# Design review: a minibinder for a flavin reductase-like protein

The target is a flavin reductase-like domain-containing protein from Actinomycetota: MPSPDPDTFRTAMASLPTGVTIVATSGDDGPAGATANAVTSLSIDPMLMLACLDRGSRTLLAVQAADRFSVSVLHDGQEGVARSFATKAPVAEKWAGVAWSERDGLPAIDDALLWVACDLQDVIAAGDHVILTGAVTDLATASGVPLVFHGGDYQPLG

The starting binder is a 66-residue miniprotein: SNELIRRFLEAVGPEPEENEEAIQRLRDFAAENPVDDEFAVEQFVRAVRESGSPEYGFRVLRRFAR

Folding the sequences together gives this model.
């Protein structure tokens, strides 16, 4: 049987709801970050996160060079952040337009529902993306309604 | 190993004297690690090209050492 074509696959994957995150790190020239929805907890013992980044991502190189990354899980008021960090706009421009701070030496998007700090463990090439695993070193939570990506669009949960 | 060095020279350009230390480090790395890991080579070349720094490239490449 022939495989589905890429457009059919993309359309079908819109049926899978995901959270929306910013995967970020502290680079030599300031913070780097990218919007990612292929992110999950991976393991409790040891505590690991899994995040996928496009193989050509500038943020991927920064994470590999820093050996660390953070994950900020966005709330429903942060669609603008999600859209901005999904573009190829200059890195400094993206970060100038968002409220963020540094925690444990890593970027944290202000008011995110969850922030997780990770030491990089594995870097695995898989098709047009790279799987990162990270050992959790710190985390913080906040109250709010999650931002969800579903049906090709950002929306609040519920 | 020769492919990694060739791709490195394509990324950094024609100044061989400032590249000699970096080339030797690539040879040492290749002697101890799988040389035909195309993804590792790609990531190294991108890192050097985008930063202009062989040292940044080696930080990226470090995750592929075995």
């Amino acid at each position: 049987m022939p495989s589905p074509d890429p457009d059919t696959f993309r359309t079908a994957m819109a049926s899978l709801p995901t959270g929306v995150t910013i995967v970020a790190t502290s680079g030599d020239d300031g913070p780097a970050g990218a919007t990612a929805n292929a992110v999950t907890s991976l393991s409790i013992d040891p505590m690991l996160m899994l995040a996928c980044l496009d193989r050509g991502s500038r943020t991927l190189l920064a994470v590999q060079a820093a050996d660390r990354f953070s994950v900020s899980v966005l709330h429903d008021g942060q669609e603008g952040v999600a859209r901005s960090f999904a573009t190829k706009a200059p890195v400094a421009e993206k970060w100038a337009g968002v409220a963020w701070s540094e925690r444990d030496g890593l970027p944290a998007i202000d008011d995110a529902l969850l922030w997780v700090a990770c030491d990089l463990q594995d870097v695995i090439a898989a098709g047009d993306h790279v799987i990162l695993t990270g050992a959790v070193t710190d985390l913080a939570t906040a109250s709010g309604v999650p931002l969800v990506f579903h049906g090709g669009d950002y929306q609040p949960l519920g | 190993s020769n492919e990694l060095i060739r791709r490195f020279l394509e990324a950094v350009g024609p100044e061989p004297e400032e590249n000699e230390e970096a080339i030797q480090r690539l040879r040492d790395f290749a002697a101890e690690n799988p040389v035909d890991d195309e993804f590792a080579v790609e990531q190294f070349v991108r890192a050097v090209r985008e930063s202009g720094s062989p040292e940044y490239g080696f930080r990226v490449l470090r995750r592929f050492a075995r």

The site spans a target helix running through Arg58, Leu61, Gln64 and Ala65, strand residues including Leu120, Gln121, Val123, Ala125 and Val130, and loops bearing Asp28, Arg55 and Asp67. The binder meets it with its third and fourth helices.

All structures and outcomes here are computational predictions, not assay results. Each candidate is compared with the baseline, the best design up to that point.

## p.Phe39Leu

With p.Phe39Leu, the binder's predicted hold on the target is neither tighter nor looser. Leucine rests against target Arg55, Ala125 and Val130, as phenylalanine does, suggesting that this mostly nonpolar patch needs no aromatic ring. The baseline keeps Phe39.

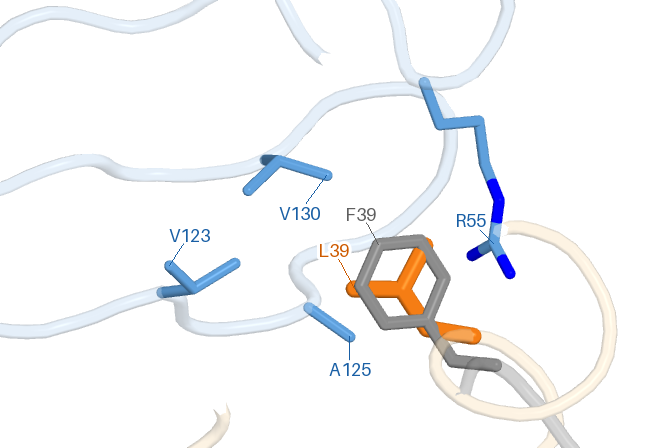
Binder p.Phe39Leu beside target Arg55, Val123, Ala125 and Val130, with the old side chain gray, the new one orange and the target blue. Each close-up shows one of several predicted models, with close polar atoms joined by dashes; only those that persist from model to model count as bonds in the text.

## p.Arg62Lys

The p.Arg62Lys variant brings no predicted gain or loss. Lysine retains the positive charge and the salt bridge to target Asp67, so arginine's guanidinium group seems dispensable here. The baseline stands.

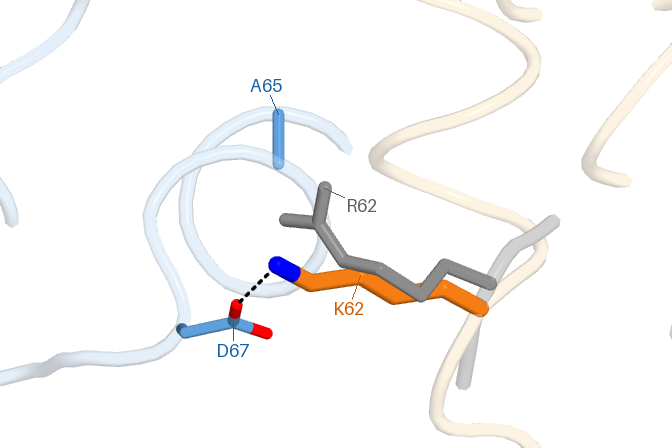
Binder p.Arg62Lys with target Ala65 and Asp67.

## p.Phe39Trp

Per the model, binding after p.Phe39Trp moves downward. Phenylalanine sits against target Arg55, Ala125 and Val130, but with tryptophan the binder cannot be reliably placed. Since leucine is tolerated, the larger double ring is probably too bulky. Phe39 stays.

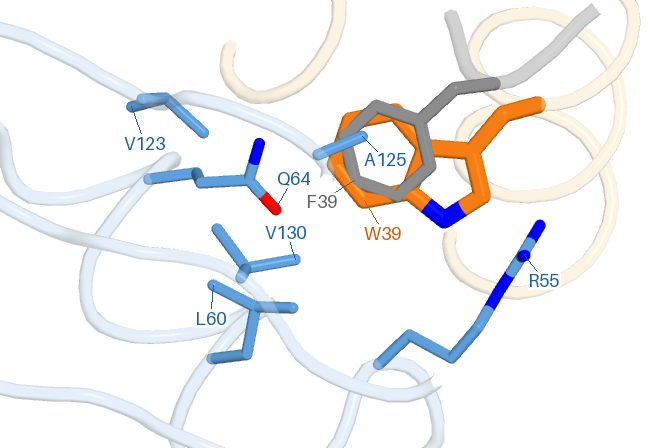
Binder p.Phe39Trp near target Arg55, Val123, Ala125 and Val130.

## p.Gln43Asp

Engineered into the baseline, p.Gln43Asp greatly loosens predicted binding. Binder Gln43 hydrogen-bonds to target Gln64, whereas the variant has no dependable docked position. Aspartate is shorter, charged and unable to donate a hydrogen bond, so it may be a poor substitute for the neutral amide. The change is dropped.

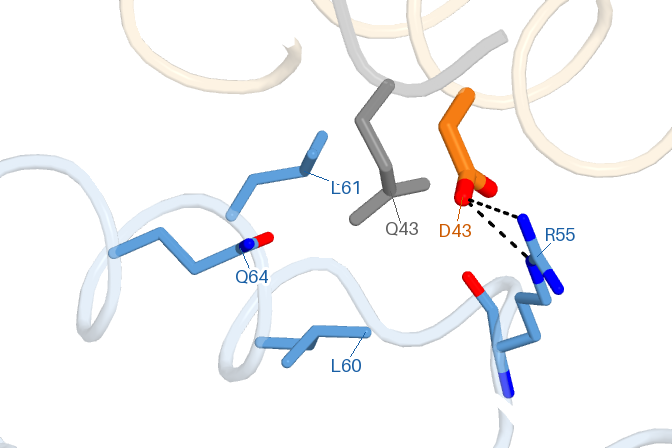
Binder p.Gln43Asp near target Arg55, Leu60, Leu61 and Gln64.

## p.Tyr56Phe

According to the structural model, p.Tyr56Phe increases binding. Tyrosine touches target Ala65, while phenylalanine also reaches Leu61 and Ala62. Removing the hydroxyl plausibly lets the ring settle onto this nonpolar helix face. Binder Arg63 meanwhile gains contact with target Gln64 and loses its hydrogen bond to the Leu120 backbone. This candidate becomes the baseline.

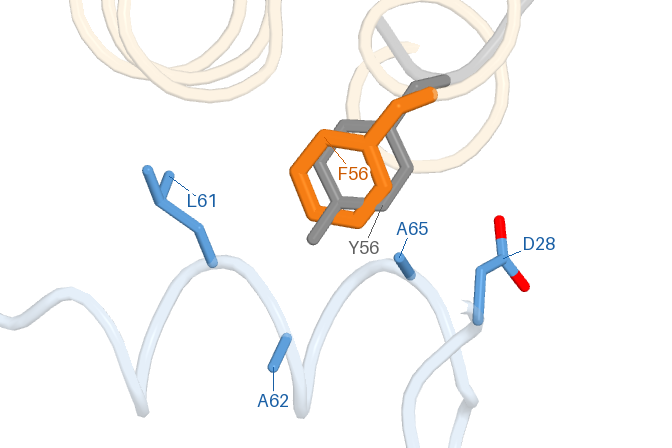
Binder p.Tyr56Phe with target Asp28, Leu61, Ala62 and Ala65.

## p.Glu42Met

With p.Glu42Met, the predicted hold is far looser. Binder Glu42 forms a salt bridge with target Arg55, which uncharged methionine cannot make, and the modelled complex becomes uncertain. That charge pair probably helps anchor the third helix. Glu42 is retained.

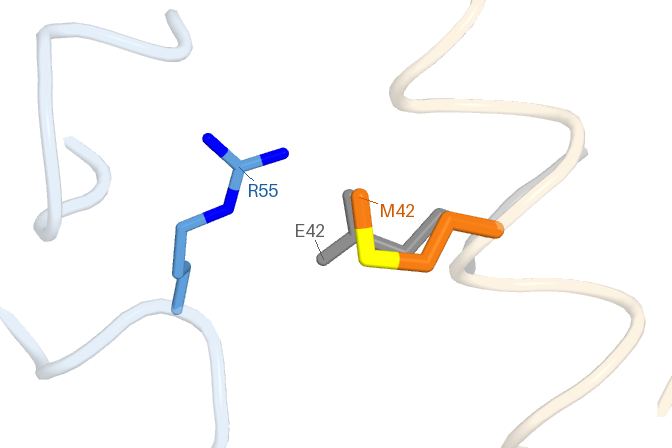
Binder p.Glu42Met with target Arg55.

## p.Glu50Tyr

The p.Glu50Tyr variant is predicted to bind better and becomes the baseline. Glutamate only grazes target Arg58 and Leu61, whereas tyrosine lies against both. An aromatic ring suits leucine and the long arginine side chain alike, which may explain the gain.

Other contacts shift too. Binder Arg66 takes over from Arg62 in pairing with target Asp67, and binder Arg59 and Arg62 lose hydrogen bonds to the target's Ala65 backbone. Binder Glu55 now sits near the like-charged target Asp28.

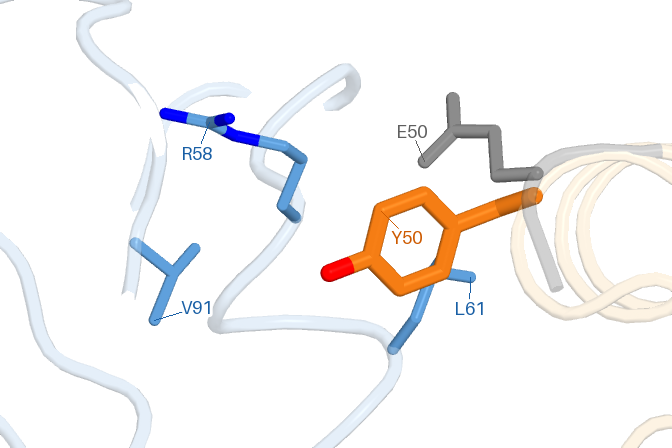
Binder p.Glu50Tyr with target Arg58, Leu61 and Val91.

## p.Arg63Ile

Per the model, binding after p.Arg63Ile falls sharply. Binder Arg63 lies along target Gln64 and Leu120, forms a salt bridge with Asp67 and hydrogen-bonds to the Gln121 backbone. Short, nonpolar isoleucine can make neither polar interaction, a likely reason that no trustworthy binding mode emerges. The baseline is unchanged.

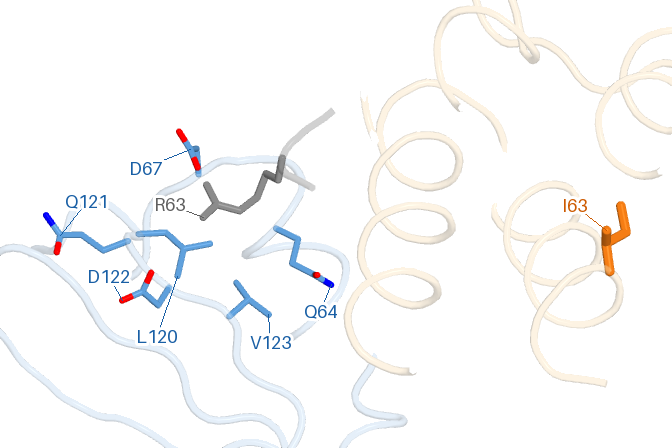
Binder p.Arg63Ile, overlaid on the baseline's pose, near target Gln64, Asp67, Leu120 and Gln121.

## p.Val48Ile

Engineered into the baseline, p.Val48Ile roughly preserves predicted binding. Neither side chain at this third-helix position makes lasting contact with the target, and the extra carbon appears harmless. Val48 stays.

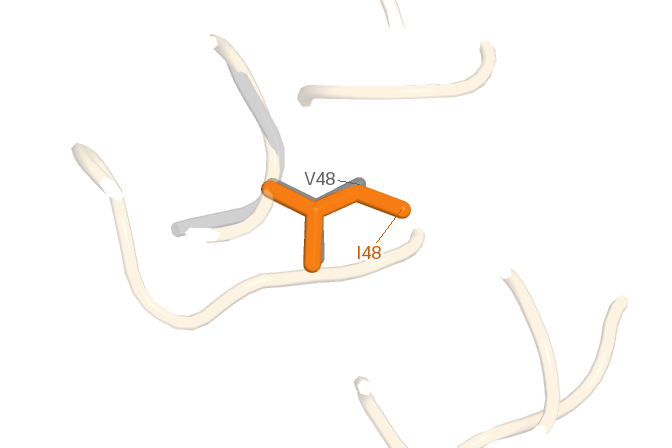
Binder p.Val48Ile, with no target residue close enough to draw.

## p.Asp37Asn

According to the structural model, p.Asp37Asn decreases binding. This binder loop position has no consistent target contact in either form. Elsewhere, binder Arg62 regains its hydrogen bond to the target's Ala65 backbone, and binder Glu55 no longer crowds target Asp28. Both shifts look favorable, so the contacts leave the loss unexplained. Asp37 is kept.

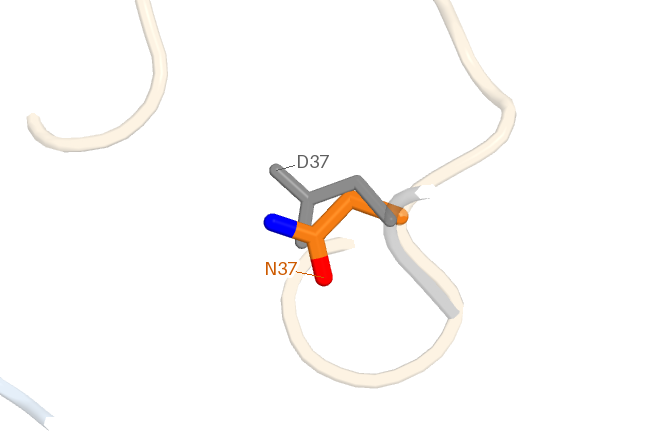
Binder p.Asp37Asn, with no target residue within drawing range.

## p.Gln43Arg

With p.Gln43Arg, the predicted hold is much looser. Glutamine's hydrogen bond to target Gln64 gives way to an interface the model cannot settle on. A short acid and a long base both fare badly here, suggesting a need for glutamine's size, its neutrality or both. The baseline stands.

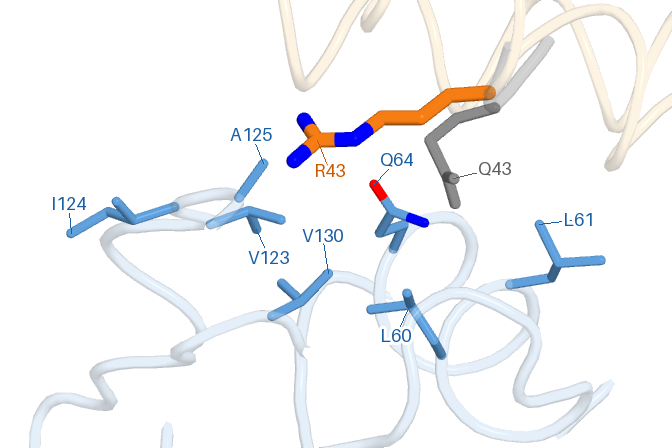
Binder p.Gln43Arg, overlaid on the baseline's pose, near target Leu60, Leu61, Gln64 and Val123.

## p.Ala47Tyr/p.Arg63Gly

The p.Ala47Tyr/p.Arg63Gly variant is predicted to bind far worse and is dropped. In the baseline, binder Ala47 brushes target Leu61, and binder Arg63 engages target Gln64, Asp67, Leu120 and Gln121. The variant has no reliable placement. Losing arginine could suffice, given the isoleucine result, but tyrosine's own effect is unknown.

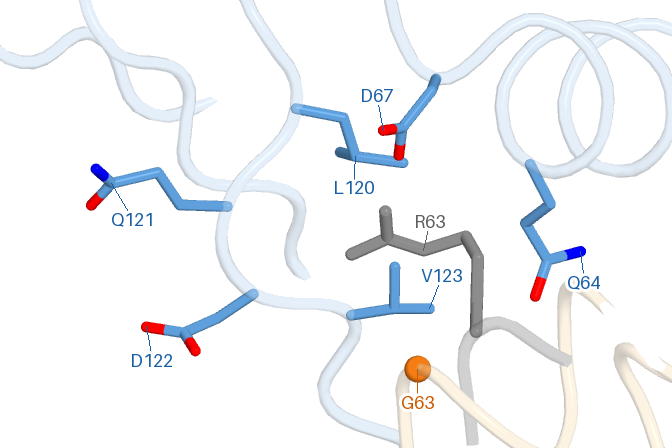
Binder p.Arg63Gly, overlaid on the baseline's pose, near target Gln64, Asp67, Leu120 and Gln121.

## p.Glu55Ala/p.Phe64Leu

Per the model, binding after p.Glu55Ala/p.Phe64Leu moves upward. Binder Ala55 removes a negative charge beside target Asp28 and makes no regular contact itself. Binder Leu64 nestles against target Val123, whereas phenylalanine only skims target Gln64. Binder Arg63 also fits more closely against target Asp67. Reduced repulsion and better nonpolar packing are both plausible causes, and this candidate cannot separate them. Both changes enter the baseline.

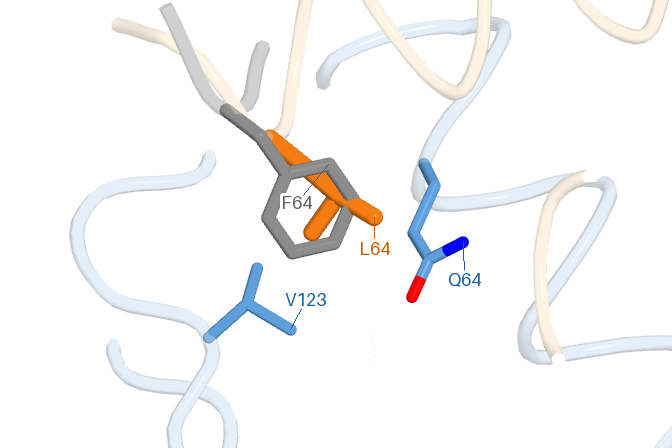
Binder p.Phe64Leu with target Gln64 and Val123.

## p.Arg59Lys

Engineered into the baseline, p.Arg59Lys leaves predicted binding about the same. Lysine keeps the salt bridge to target Asp28 and the contact with Ala65. It lacks the hydrogen bond that arginine makes to the Ala65 backbone in the current baseline, so that bond seems to add little. Arg59 remains.

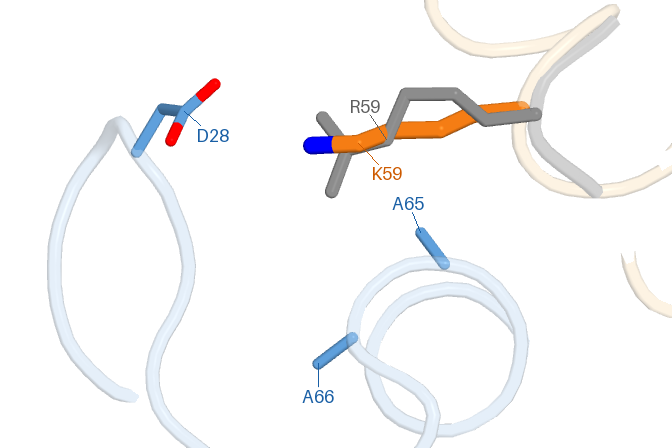
Binder p.Arg59Lys with target Asp28, Ala65 and Ala66.

## p.Asn19Ser/p.Val41Ile/p.Arg46Leu

According to the structural model, p.Asn19Ser/p.Val41Ile/p.Arg46Leu increases binding. Binder positions 19 and 41 have no sustained target contact before or after. Leu46 gives up arginine's hydrogen bonds to the backbone of target Arg55, Gly56 and Ser57, along with its packing against Gly56, but still touches Leu61. Binder Gln43 and Ala47 now also press against target Leu61.

Closer nonpolar packing around that leucine may outweigh the lost bonds, although no single change can be credited. All three are carried forward.

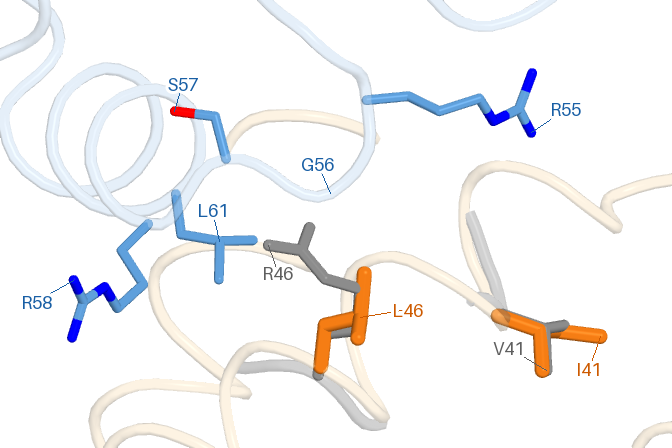
Binder p.Arg46Leu and p.Val41Ile, shown with target Arg55, Gly56, Ser57, Arg58 and Leu61.

## p.Arg63His

With p.Arg63His, the predicted hold is far looser. Histidine still touches target Gln64 and Leu120, but the Asp67 salt bridge becomes a hydrogen bond, and arginine's bonds to the Leu120 and Gln121 backbone disappear. Histidine is shorter and mostly neutral. Together with the isoleucine and glycine candidates, this suggests that the position needs both reach and positive charge. The baseline keeps Arg63.

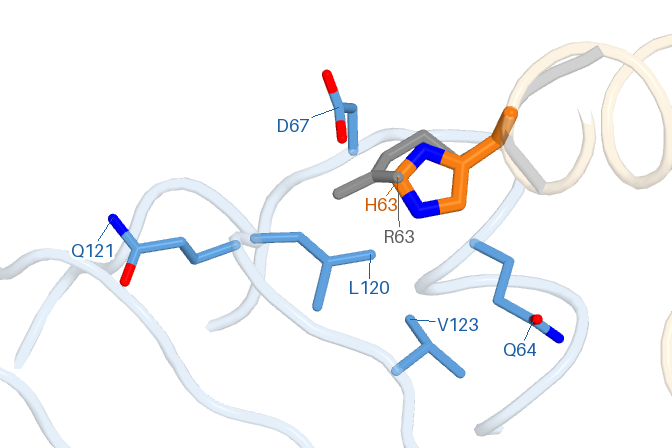
Binder p.Arg63His with target Gln64, Asp67, Leu120 and Gln121.

## The resulting design

The best design carries p.Asn19Ser/p.Val41Ile/p.Arg46Leu/p.Glu50Tyr/p.Glu55Ala/p.Tyr56Phe/p.Phe64Leu. Its interface is modelled with confidence, and it is predicted to bind far better than the starting design.

Its sequence is: SNELIRRFLEAVGPEPEESEEAIQRLRDFAAENPVDDEFAIEQFVLAVRYSGSPAFGFRVLRRLAR

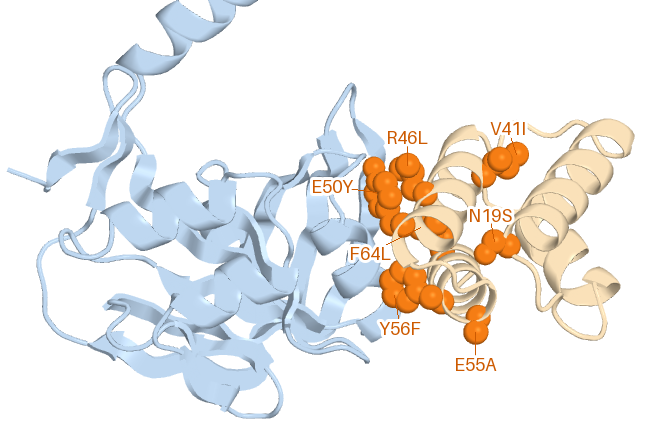
The final complex, with the target pale blue, the binder pale orange and side chains that differ from the start as orange spheres.

## What this target wants from a binder

The predictions favor keeping three polar anchors on the binder: Glu42 against target Arg55, Gln43 against target Gln64, and Arg63 reaching target Asp67 and the Leu120 and Gln121 backbone. Every candidate altering one of them is predicted to bind far worse. Binder position 59, opposite target Asp28, accepts either arginine or lysine, as does position 62.

Between the anchors, the predictions favor nonpolar coverage of the target helix, especially Leu61. Binder Tyr50 and Phe56 each help on their own. Binder Leu46 against target Leu61, and binder Leu64 against target Val123, are supported only in combination with other changes. Binder position 39 takes phenylalanine or leucine against target Ala125 and Val130.

In the binder, the predictions argue against tryptophan at 39, aspartate or arginine at 43, loss of charge at 42 or 63, and, more tentatively, an acid near target Asp28. Asp37 is also worth keeping, although it makes no steady contact with the target.